Biochemist: The target is FlgN from Caproiciproducens.

Target sequence: MINGQLSEQLLHFFQNYLLFYKEFLSIEAEKFEDLSRNNLRSLDDRVKQEQAYLLKLRGLEIEREKLVGKTGDPKTTFRQLIPLFDEPYRKEIKAIYDELSNVLLDLREMNRRCNYLTEIKLHNVEVTLNKIKNNPELQNMYNAKAKEGKIPPSVLSMKI

Starting binder: MSDEEEDELFEELLRRLEEFERSRRGRRGDEKEILSDAIKIVKFVINRYGNRNSIVIVKLAYQAIIFALVKIVSDWDDLFDSIEDFFDGPWSKN

Modelled complex:
Amino acid sequence: MINGQLSEQLLHFFQNYLLFYKEFLSIEAEKFEDLSRNNLRSLDDRVKQEQAYLLKLRGLEIEREKLVGKTGDPKTTFRQLIPLFDEPYRKEIKAIYDELSNVLLDLREMNRRCNYLTEIKLHNVEVTLNKIKNNPELQNMYNAKAKEGKIPPSVLSMKI
Amino acid sequence: MSDEEEDELFEELLRRLEEFERSRRGRRGDEKEILSDAIKIVKFVINRYGNRNSIVIVKLAYQAIIFALVKIVSDWDDLFDSIEDFFDGPWSKN
């Protein structure tokens, strides 16, 4: 059984752990919206925000292993850890486990959707730029259409 | 778009290129290749079409840089692997 002092440390840690992953999910959901709307300036800002959060979360994973290691084996899984607590800590840790499991599933799915959409958008833009580079007639068409306002709205609406 | 606005877009694109160059330092070979390809396309476009008659092409190039950077920074495999090991495999409610 985990002593009261270590139980308080772990509970506090896992409360913060859940909070950071909920924040991460919110950021990833906003990234999906930025991608969907071609909101490039917001997306650029989002990239910087995510890099900062990713570094924090990687540090958080290192701290998790250290704290779990104080219970015995640092490789103890979350499910194996729950019954090592006495009440009321066990009930509180179990609630965090349940909520965090849902948050992590949602985060993984949202990240997969963002990555898929990013791949499509990057590919389409690269193909278009390579066609312009390799075809003078298409180059003239884009230049003429831009001056006459005939370029597709999605291209003209991108934010810097 | 006015000449001042085109100059501002061009200057912002150059600033973003320098940030891309810094961000690719220390990255793996495949990540460096993706970012390098995007940078080459942007530099080609700027060199060939860097006047106001090419603003749509400059915007397309900027789009390529942003999406390439998003692709590079969205590699969370190591993070998810660590979490999955802690949770006994894929996140499930079982």

Structural biologist: All structures and binding effects here are computed, not measured in a laboratory.

Biochemist: What do S23L, in binder helix 1, and S74G, in helix 3, do?

Structural biologist: They are predicted to improve binding, and this design becomes the baseline. Position 23 makes no lasting target contact either way. S74 hydrogen-bonds to the target's K31, whereas G74 bonds through its backbone to the target's N111 and N115. Glycine may let the backbone come closer, though neither replacement is tested alone.

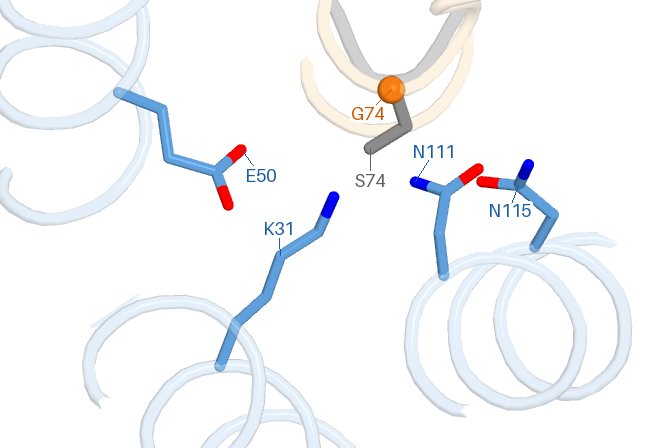
S74G with target K31, E50, N111 and N115; close-ups show old side chains gray, new ones orange and target residues blue. In every panel, a dashed line is a polar contact in that particular model; the text follows the consensus of the predictions, so the two can differ.

Biochemist: And L14I in helix 1 with F87V in helix 4?

Structural biologist: Predicted binding barely moves, so neither is kept. Position 14 stays off the interface. V87 retains the target's Y97, L100 and L104, loses F78 and S101, and adds a backbone hydrogen bond to R79.

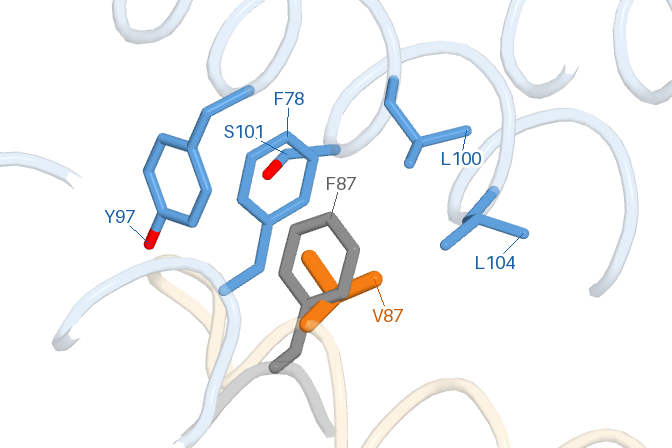
F87V with target F78, Y97, L100, S101 and L104.

Biochemist: What about E84L, in helix 4?

Structural biologist: Binding is predicted to hold level. A salt bridge with the target's R108 gives way to packing against L104 and R108, perhaps an even trade. E84 stays.

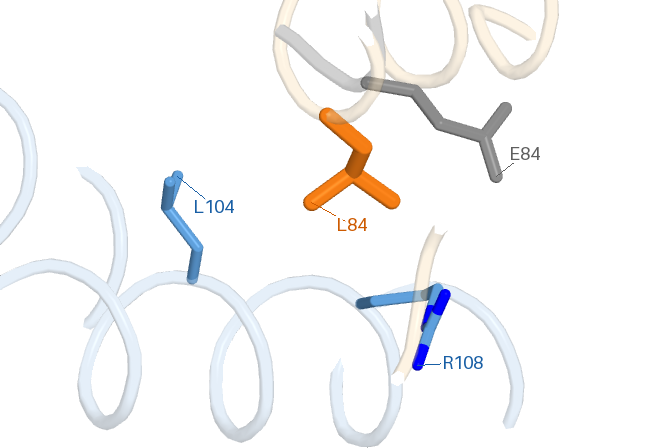
E84L with target L104 and R108.

Biochemist: What does F87V do alone?

Structural biologist: It leaves predicted binding about the same. Valine again touches fewer target side chains and bonds to R79's backbone, which may compensate. The baseline keeps F87.

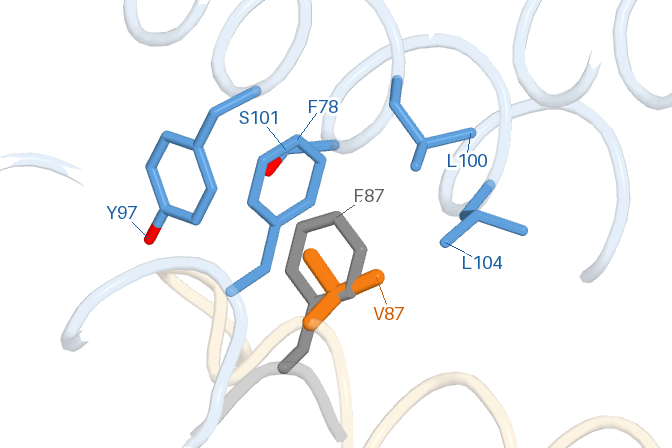
F87V alone, with target F78, Y97, L100, S101 and L104.

Biochemist: How does V56W, in helix 3, fare?

Structural biologist: No real change is predicted, and V56 remains. Valine has no consistent contact in the baseline, while tryptophan reaches the target's I132, Y142, I151, P152 and V155. The binder's I57 loses I132, however, which may offset the added packing.

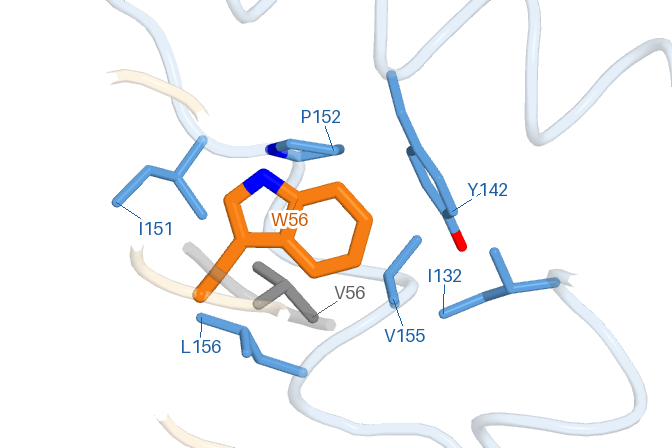
V56W with target I132, Y142, I151, P152, V155 and L156.

Biochemist: And A64S in helix 3 with I83M in helix 4?

Structural biologist: The pair is predicted to be neutral and is dropped. Serine, like alanine, only grazes the target near L122 and V125. Methionine keeps isoleucine's packing on the target's Y21 and L104 and adds Y17.

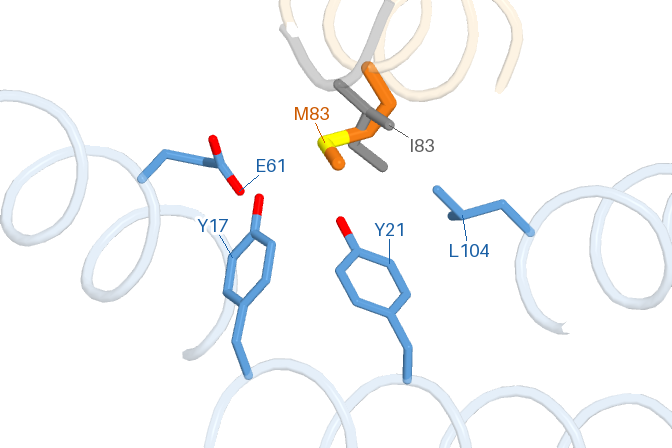
I83M with target Y17, Y21, E61 and L104.

Biochemist: What follows from F44W in helix 2 and W76L in the loop after helix 3?

Structural biologist: Predicted binding is similar, so the baseline stands. Either ring at 44 rests on the target's K133. L76 keeps the target's F24, L54 and N111 but gives up E28, E50 and L107, and the binder's E84 loses its salt bridge. The contacts don't explain why this costs so little.

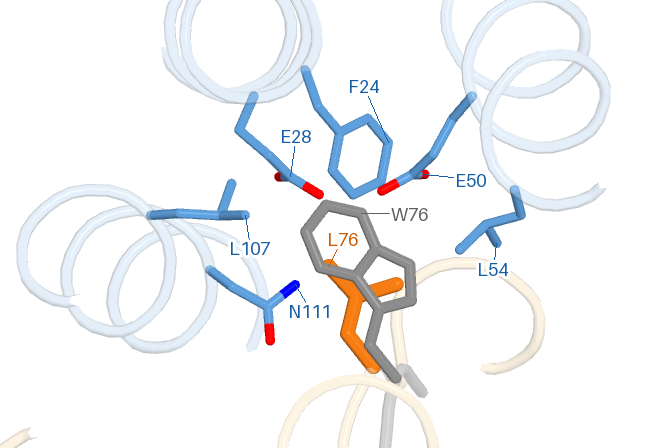
W76L with target F24, E28, E50, L54, L107 and N111.

Biochemist: What about L60F and G74A, both in helix 3?

Structural biologist: Together they are predicted to impair binding, and both are discarded. F60 adds the target's V125 to leucine's contacts with T128 and L129. A74 keeps the backbone bond to the target's N115 but loses N111. The new methyl or the larger ring may crowd the interface; this design cannot separate them.

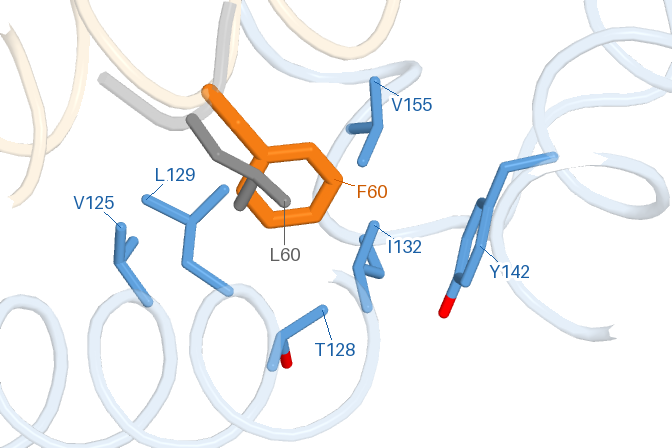
L60F with target V125, T128, L129, I132, Y142 and V155.

Biochemist: And L69F in helix 3 with I83L in helix 4?

Structural biologist: They make little predicted difference and are set aside. Position 69 still lies against the target's V47, and 83 against Y21 and L104. Both sites seem to accept more than one hydrophobic shape.

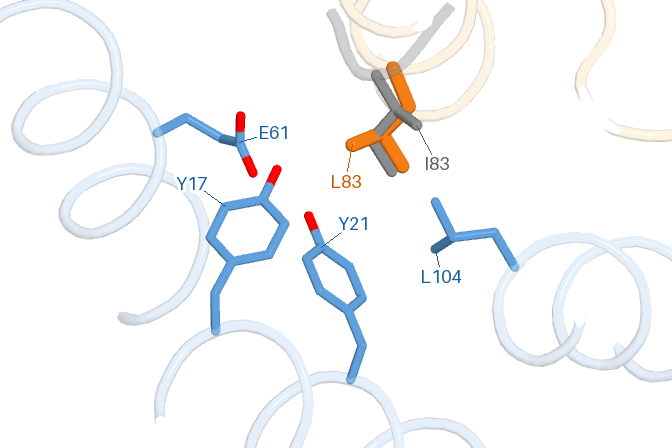
I83L with target Y17, Y21, E61 and L104.

Biochemist: How about Y49F, in the loop after helix 2, with A64Y?

Structural biologist: This design is predicted to improve binding and becomes the baseline. Y49 touches only the target's Y142; without the hydroxyl, F49 also meets I132, Q139 and N143. Where A64 hardly reaches the target, tyrosine covers L122, V125, E126 and L129. Both rings plausibly bury more surface, but their shares are unknown.

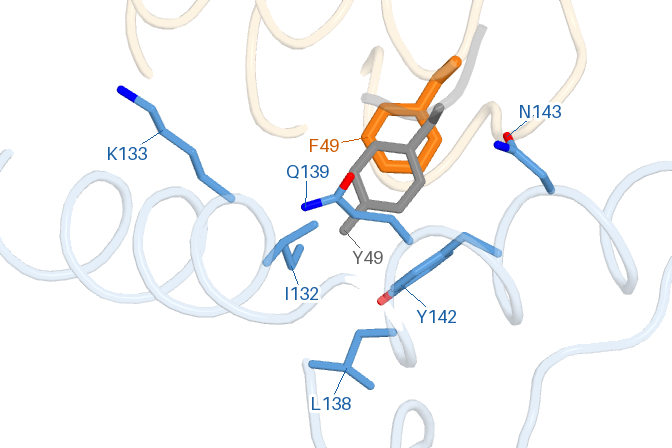
Y49F with target I132, K133, L138, Q139, Y142 and N143.

Biochemist: What do R48M in helix 2 and Q63T in helix 3 do?

Structural biologist: Binding is predicted to stay much the same, so neither carries forward. M48 packs on the target's Q139, giving up arginine's hydrogen bond there and a backbone bond to N143. T63, like glutamine, contacts the target's L40 and V125.

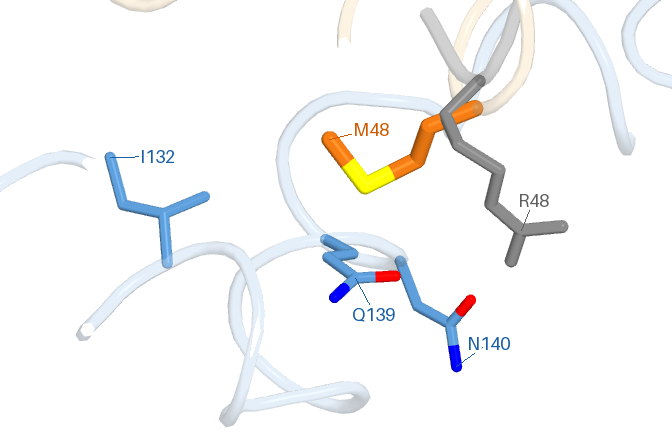
R48M with target I132, Q139 and N140.

Biochemist: And L79F, in helix 4?

Structural biologist: The predicted effect is negligible, and L79 stays. Leucine brushes the target's Y21, F24, L54 and L57. Phenylalanine settles on Y21, but the binder's I83 loses that contact, so one may simply substitute for the other.

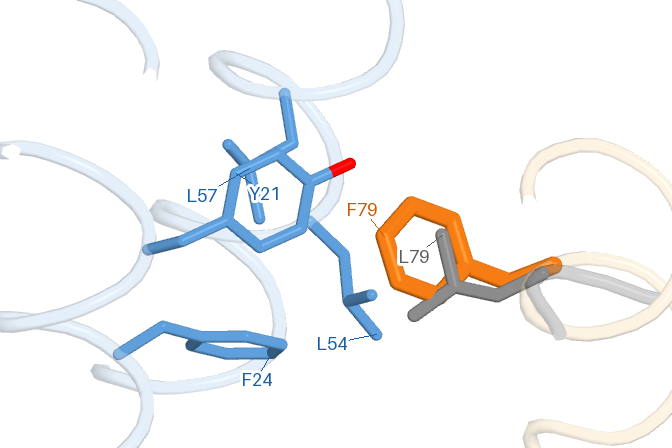
L79F with target Y21, F24, L54 and L57.

Biochemist: What about R16K, in helix 1?

Structural biologist: Lysine is predicted to improve binding, giving a new baseline. Both side chains form a salt bridge with the target's D44 and sit near its like-charged K48, so the contacts leave the gain unexplained.

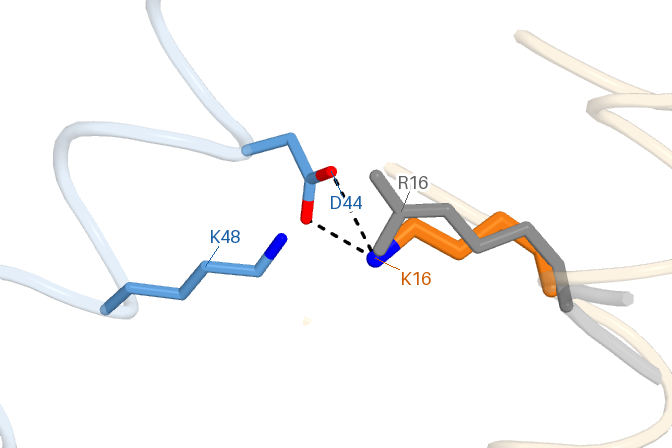
R16K with target D44 and K48.

Biochemist: How does F44T, in helix 2, fare?

Structural biologist: It is predicted to impair binding, so F44 stays. The ring packs against the target's K133 and Q139, whereas threonine scarcely reaches K133. The binder's I41 also loses L129, and R48 loses hydrogen bonds to the target's Q139 and N140. A large ring may support this whole patch.

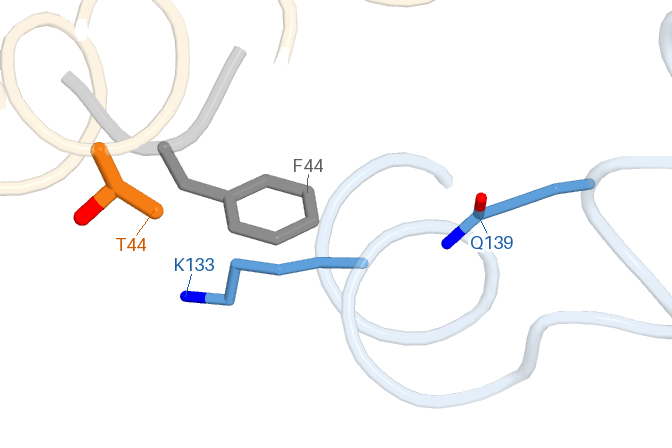
F44T with target K133 and Q139.

Biochemist: And K16R with L60V?

Structural biologist: These are predicted to impair binding severely, and neither is kept. R16 has the same charged neighbors as lysine. V60 retains the target's L129 and adds T128, but the binder's F44 and R48 lose Q139, and R48 loses N140. Undoing R16K probably contributes, and the shorter valine may shift the packing, though its effect is not isolated.

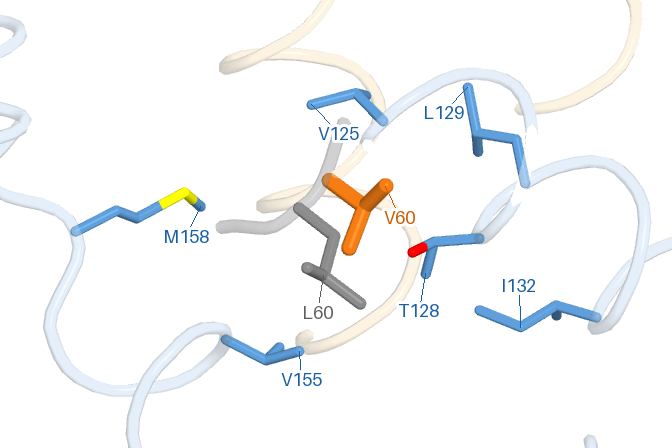
L60V with target V125, T128, L129, I132, V155 and M158.

Biochemist: Which design is best overall?

Structural biologist: The one carrying R16K, S23L, Y49F, A64Y and S74G. It is predicted to bind far better than the start, and its interface is modelled with confidence.

Final binder: MSDEEEDELFEELLRKLEEFERLRRGRRGDEKEILSDAIKIVKFVINRFGNRNSIVIVKLAYQYIIFALVKIVGDWDDLFDSIEDFFDGPWSKN

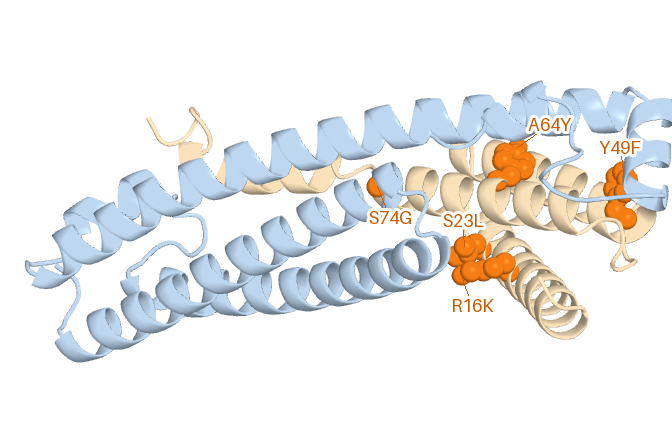
The final complex, with the target pale blue, the binder pale orange and side chains that differ from the start as orange spheres.

Biochemist: What does this target want from a binder?

Structural biologist: The predictions favor broad hydrophobic packing. On binder helix 3, I66, F67 and V70, never varied here, cover the target's L40, L43, T118 and L122. Binder W76, F80, I83, F86 and F87 extend the interface over the target's F24, L107, Y21, F78 and L104, with some tolerance for smaller hydrophobic residues at 76 and 87.

They also favor aromatic rings at binder positions 44, 49 and 64, lysine at 16 facing the target's D44, and glycine at 74 beside its N111 and N115. Support for 49, 64 and 74 comes from paired replacements.

Avoid a small polar residue at 44, and be wary of changing L60 or enlarging G74, though those changes also come only in pairs. Extra bulk at 56, 69 or 79 brings no predicted benefit.